Interviewer: The target is an Hpt domain-containing protein from Clostridia, or possibly one domain of it: MKENLVKLQNWGCDVEGALPRLINDEDFLLECIEQVSGDPAFEALGECLEKKDTEGAFEAAHSLKGIIANTGITPLFDIIVKIVEPLRLGEADGLEAYYKELLEKRSELQKVLGE

The starting binder is a nanobody: QVQLVESGGGPVEAGGSLRLSCAASGRISDNFVLAWFRQAPGKEREFLSVLRWSSGRTSIADSVKGRFTMSRDPAKITVYLQMNGLKPEDTAVYYCAAGILGSFSLSSGLGLQIDWGQGTQVTVSS

Here is the predicted structure of the unmutated complex.
Amino acid sequence: MKENLVKLQNWGCDVEGALPRLINDEDFLLECIEQVSGDPAFEALGECLEKKDTEGAFEAAHSLKGIIANTGITPLFDIIVKIVEPLRLGEADGLEAYYKELLEKRSELQKVLGE
Amino acid sequence: QVQLVESGGGPVEAGGSLRLSCAASGRISDNFVLAWFRQAPGKEREFLSVLRWSSGRTSIADSVKGRFTMSRDPAKITVYLQMNGLKPEDTAVYYCAAGILGSFSLSSGLGLQIDWGQGTQVTVSS
Repeated sequence: MKENLVKLQNWGCDVEGALPRLINDEDFLLECIEQVSGDPAFEALGECLEKKDTEGAFEAAHSLKGIIANTGITPLFDIIVKIVEPLRLGEADGLEAYYKELLEKRSELQKVLGE
Repeated sequence: QVQLVESGGGPVEAGGSLRLSCAASGRISDNFVLAWFRQAPGKEREFLSVLRWSSGRTSIADSVKGRFTMSRDPAKITVYLQMNGLKPEDTAVYYCAAGILGSFSLSSGLGLQIDWGQGTQVTVSS
């Protein structure tokens, strides 16, 4: 297994679970994780939460959840589900702390990627 | 948001070759991938290959490695599947798919924002 994927696994990614979904192509999985770390839906989610656009926030969070799950980024997954489920019910109160935690974890991911 | 039109299917004798095309229109960005899948009657959809639009780099499923090759023509916004040494078990509807890198499972073709073509039939006779 490539060194960068070992680092991601040690940080908390489910590399072994994600590889089969991406045809066991380690370079492809690494490229996908890099793409997720910079996905514009992270900023879109924050903007929607700030202006109380609950529907837009749900769409951004749901999109992130899907990509995070497919690529095996468990540390982000554990946080994004806490944002998605209240938004699915139309409830936006109290999500700012989870959003801050999500961005902090994304920053940790970017550091592991060498970004 | 991406429209995909496959062509180039048809009947072919075992051992023969076909070249499938998938013409893409609409908004394609550098973070897109295009992929080929196939589905035989009564079977689940099978991943064949994926191409990263920005670089043209490809990955090929082990089941068809050495026989199938994926390529692109950026000027025509088109990807190709060159299929050599065709066998009766290659008979299927062949689908082109497109989406953002990492947004869908290649093993299943499931994802939130994946666009599919209508498919093109390949029939390999013995």

Where do the two meet?

Designer: On a mostly helical surface of the target. The binder's CDR3 loop lies across target F28, E31, C32 and Q35, and hydrogen bonds to R21 and N70. CDR2 meets the acidic D25 and E31, while framework residue F47 rests on target I23. Numbering is sequential along each chain, without an antibody scheme. Every structure and outcome here is a computed prediction, and none comes from an experiment.

Interviewer: What happens with G to F at position 102 together with S to T at position 105?

Designer: Both are in CDR3. G102 and S105 each hydrogen bond to target N70 through their backbones, and S105 also touches R21. The variant is a poorer predicted binder than the start. The nanobody shifts, with F102 against Q35 and T105 against N70, and the backbone bonds to N70 disappear, including that from binder F104. New salt bridges to target D25 apparently do not compensate. Neither substitution can be blamed individually.

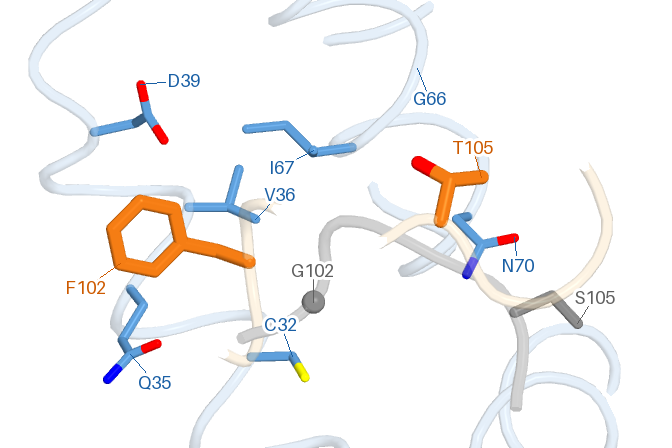
G to F at position 102 and S to T at position 105 near target Q35, I67 and N70, with old side chains gray, new ones orange and target residues blue. Only one of the repeated predictions is pictured each time, with dashes for its possible hydrogen bonds; the text goes by what most predictions agree on, which may be fewer bonds.

Interviewer: And S to M at position 59 with L to H at position 101?

Designer: S59 in CDR2 hydrogen bonds to target D25, and L101 in CDR3 nestles among F28, E31, C32 and Q35. This pair makes a far poorer predicted binder, so the start remains the running best. No reliable docking arrangement emerges. Methionine cannot replace the hydroxyl, and histidine is more polar than leucine, so either or both could be responsible.

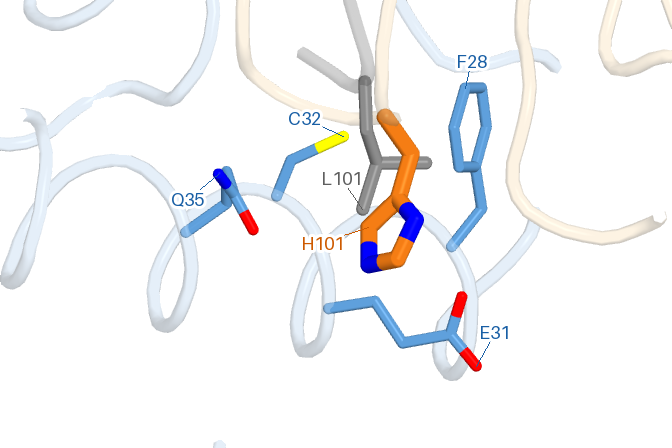
L to H at position 101, beside target F28, E31, C32 and Q35.

Interviewer: How about N to R at position 31 and I to R at position 100?

Designer: N31 in CDR1 only grazes target Q35, and I100 in CDR3 has no lasting contact. The result is a better predicted binder, and both substitutions are carried forward. R31 lies against Q35 and hydrogen bonds to its side chain and backbone. Both arginines form salt bridges with target D39, R100 bonds to S63, and binder S103 now touches I67. Long, positive side chains plausibly suit this acidic, polar edge, though the credit belongs to the pair.

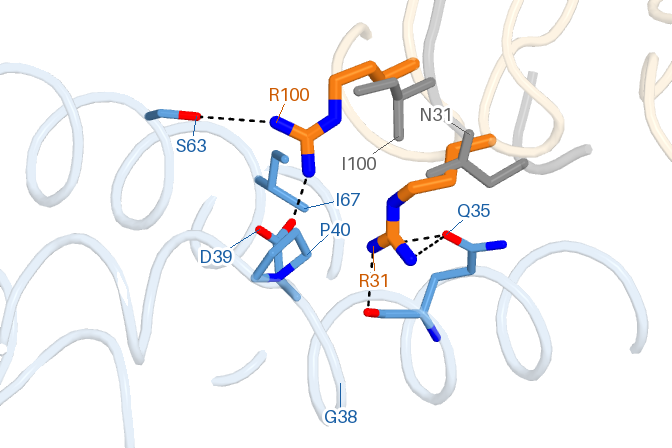
N to R at position 31 and I to R at position 100, with target Q35, D39, P40 and S63.

Interviewer: What about R to L at position 100?

Designer: That takes away the arginine bonded to target D39 and S63. Predicted binding is about the same, and the running best keeps R100. Leucine finds no steady partner, and binder S103 leaves I67. The bonds from R100 therefore seem dispensable, perhaps because exposed salt bridges compete with water. This hints that R31 matters more, without proving it.

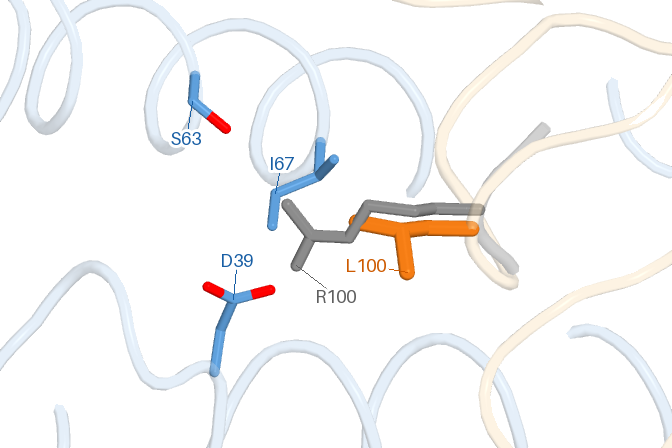
R to L at position 100, near target D39, S63 and I67.

Interviewer: What does R to N at position 57 do?

Designer: In the running best, this CDR2 arginine forms salt bridges with target D27 and E31. Replacing it gives a poorer predicted binder. N57 holds on to nothing, and the contact between binder S103 and target I67 also goes. Asparagine is shorter and neutral, so it probably lacks the reach and charge that this acidic patch favors.

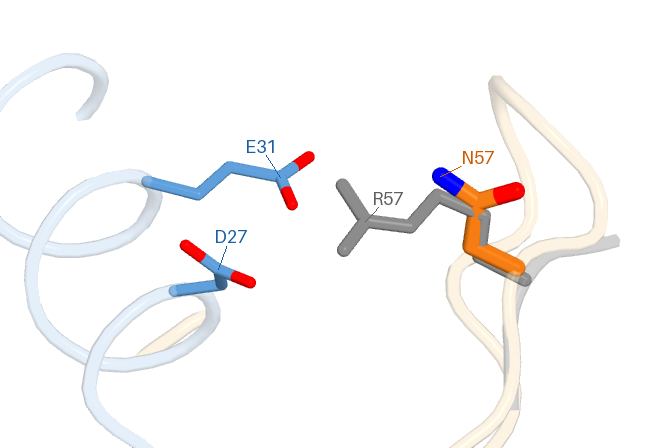
R to N at position 57, facing target D27 and E31.

Interviewer: And G to F at position 102 on its own?

Designer: G102 still makes its backbone hydrogen bond to target N70. With phenylalanine there, the nanobody is a much poorer predicted binder than the running best, and the complex has no trustworthy placement. Glycine has no side chain, so it can sit close to a surface and adopt unusual backbone angles. A large ring likely prevents that fit, which also agrees with the earlier variant containing F102.

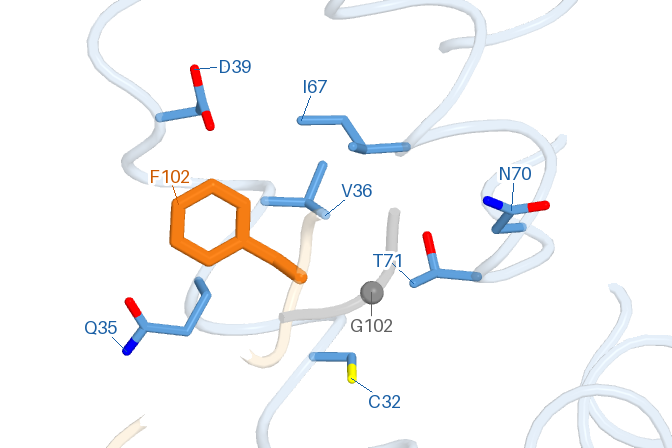
G to F at position 102, amid target C32, Q35, I67 and N70.

Interviewer: How does F to Y at position 104 fare?

Designer: F104 in CDR3 meets the target through a backbone hydrogen bond to N70. The tyrosine variant comes out as a poorer predicted binder. It keeps that bond, and the only loss is binder S103 against target I67. That contact also disappears with leucine at position 100 at no apparent cost, so the contacts do not explain this result.

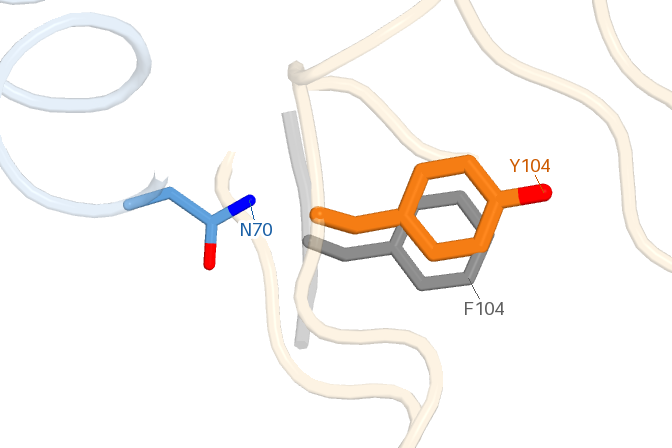
F to Y at position 104, next to target N70.

Interviewer: What about S to P at position 105?

Designer: In the running best, S105 rests against target R21. Proline makes for a poorer predicted binder. It still touches R21, and binder L112 gains contact with G66 and I67, but binder R31, V33 and S103 lose their packing against Q35, F28 and I67, respectively. Proline restricts the backbone and has no amide hydrogen to donate, so it may reshape CDR3 and disturb the fit farther away.

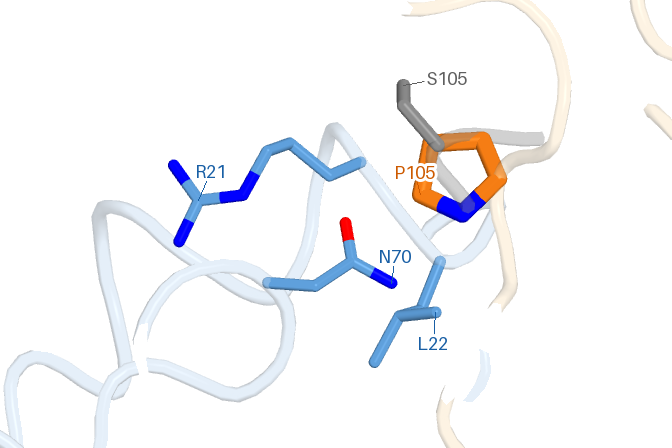
S to P at position 105, with target R21, L22 and N70.

Interviewer: And L to N at position 106?

Designer: L106 in CDR3 sits against the hydrophobic target residues L22, I23 and F28, and its backbone hydrogen bonds to the backbone of R21. This variant is a far better predicted binder and becomes the running best. N106 keeps the backbone bond, lies against R21 and adds a hydrogen bond to the backbone of target P20. Binder F47 now reaches F28, A61 meets I23, and S105 bonds to N70. Meanwhile, binder R31 loses its bond to the Q35 backbone, V33 leaves F28, and S103 leaves I67. A likely reading is that asparagine anchors the loop to exposed target backbone while letting the framework cover the hydrophobic patch.

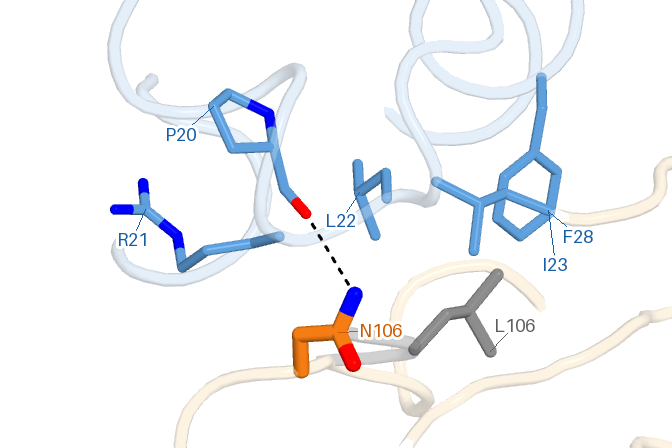
L to N at position 106, among target P20, R21, L22, I23 and F28.

Interviewer: What comes of R to N at position 31 with L to N at position 112?

Designer: R31 hydrogen bonds to target Q35, and L112 in CDR3 covers G66, I67 and N70. Together the substitutions yield a poorer predicted binder. N31 touches Q35 without the hydrogen bond, and N112 only brushes the leucine's partners. Shorter reach at one position and lost hydrophobic contact at the other could each contribute.

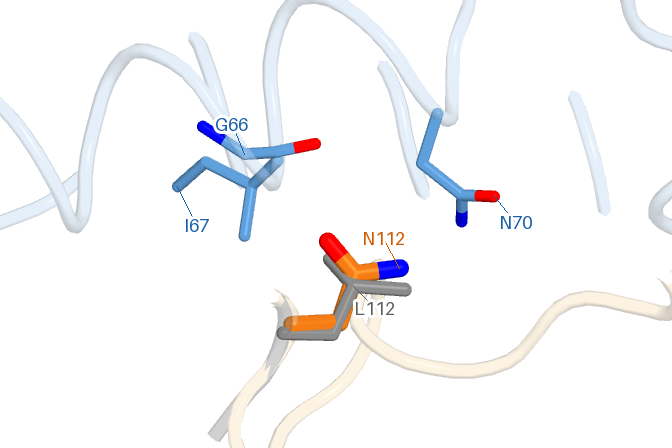
L to N at position 112, opposite target G66, I67 and N70.

Interviewer: How about V to A at position 33?

Designer: This CDR1 valine touches target F28 in the starting design but has no consistent contact in the running best. The alanine variant is a better predicted binder, so A33 is carried forward. It makes no steady contact either, leaving the gain unexplained. A smaller side chain might help neighboring binder loops settle, but that is speculation.

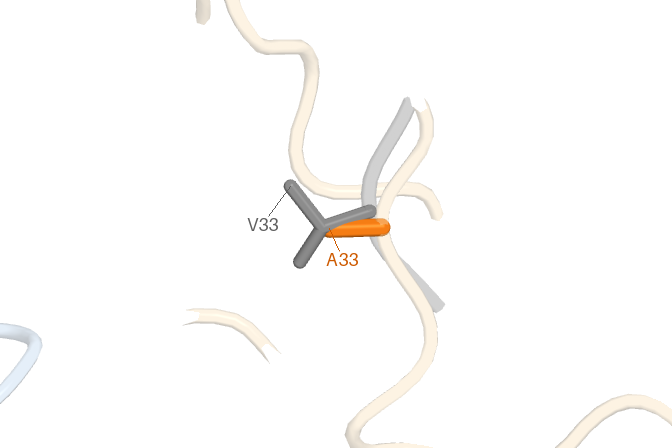
V to A at position 33, with no target residue close enough to be drawn.

Interviewer: And S to V at position 107?

Designer: S107 in CDR3 lies against target R21. The variant is neither a better nor a poorer predicted binder to any clear degree, and serine stays. Valine touches the same arginine, which suggests that the contact does not need a hydroxyl.

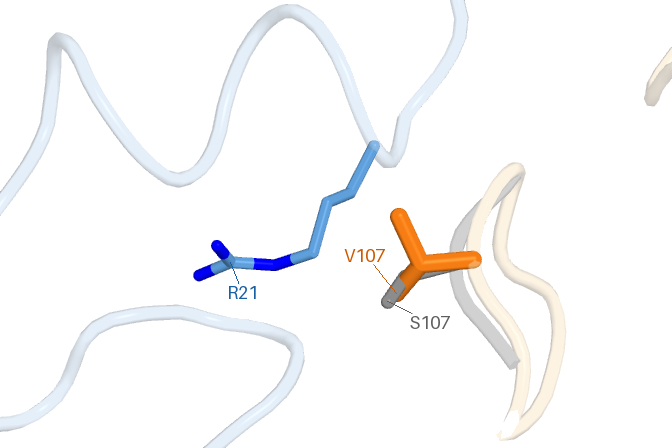
S to V at position 107, beside target R21.

Interviewer: What happens with L to S at position 112?

Designer: The leucine is still pressed against target G66, I67 and N70. Serine leaves the nanobody a poorer predicted binder, with no stable contact from this position. Since this substitution comes alone, it supports the inference that hydrophobic bulk is useful here, consistent with the earlier variant containing N112.

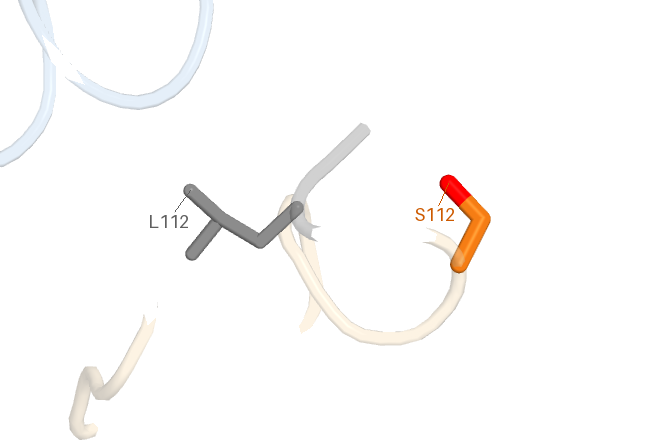
L to S at position 112, with the old binder laid onto the new pose and no target residue close enough to be drawn.

Interviewer: What about S to D at position 59?

Designer: S59 donates a hydrogen bond to target D25. The aspartate variant is a far poorer predicted binder. D59 puts a negative charge close to that of D25, so repulsion probably replaces attraction. Binder R52 gains contact with F28, but N106 and S107 no longer pack against R21.

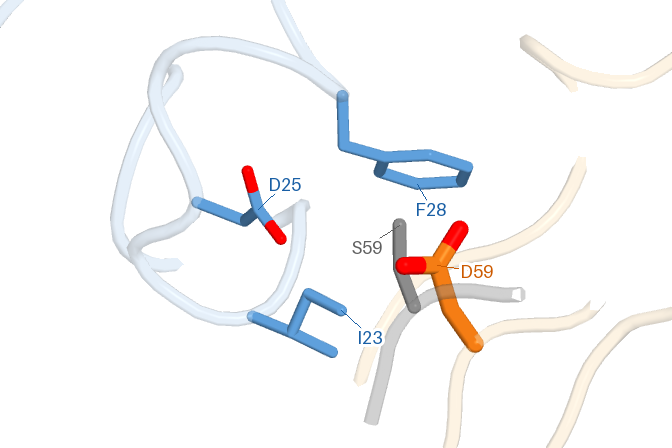
S to D at position 59, near target I23, D25 and F28.

Interviewer: And D to S at position 30?

Designer: D30 in CDR1 has no regular partner on the target. Predicted binding is essentially unchanged, so the running best keeps its aspartate. Serine finds no partner either, as might be expected outside the interface.

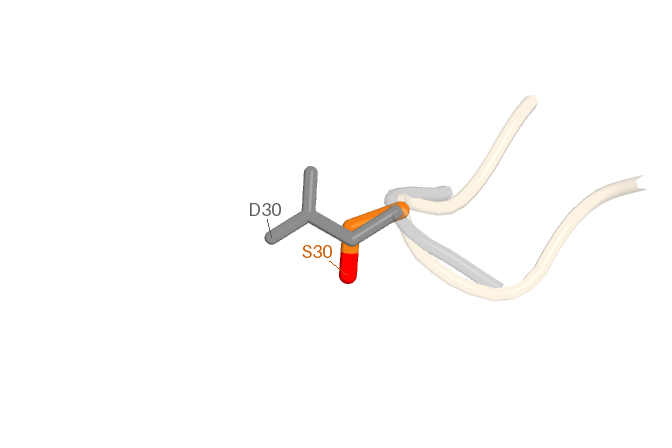
D to S at position 30, with no target residue close enough to be drawn.

Interviewer: Which design comes out best overall?

Designer: The one with N to R at position 31, V to A at position 33, I to R at position 100 and L to N at position 106. It is a far better predicted binder than the start, and its interface is modelled with confidence.

Its sequence is: QVQLVESGGGPVEAGGSLRLSCAASGRISDRFALAWFRQAPGKEREFLSVLRWSSGRTSIADSVKGRFTMSRDPAKITVYLQMNGLKPEDTAVYYCAAGRLGSFSNSSGLGLQIDWGQGTQVTVSS

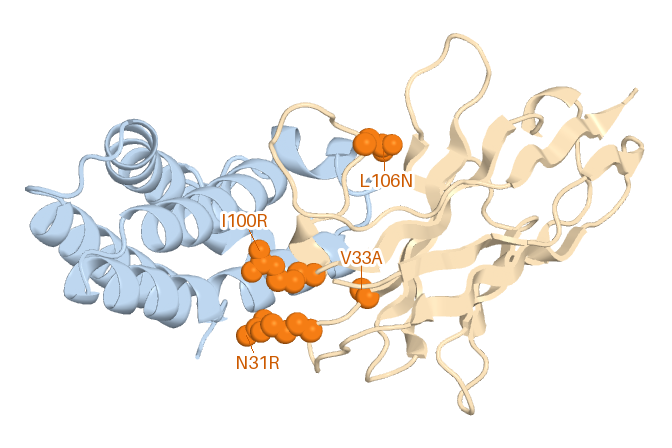
The whole final complex, with the target pale blue, the binder pale orange and side chains that differ from the start as orange spheres.

Interviewer: So what does this target want from a binder?

Designer: The predictions favor a CDR3 held close by hydrogen bonds, with G102, F104 and S105 engaging target N70, and asparagine at position 106 engaging the backbone of P20 and R21. Hydrophobic side chains surround these bonds: binder L112 covers target G66 and I67, while F47, V50 and L101 meet F28, although those last positions are never changed alone.

On the acidic side, the predictions favor arginine at binder position 57, which joins R52 at target E31, and a small hydrogen bond donor at position 59 for D25. Arginine at position 31 probably helps at Q35, and alanine is preferred to valine at position 33. Binder positions 30, 100 and 107 tolerate the alternatives tried. The changes to avoid are a bulky ring at position 102, tyrosine at 104, proline at 105, a small polar residue at 112 and a negative charge at 59.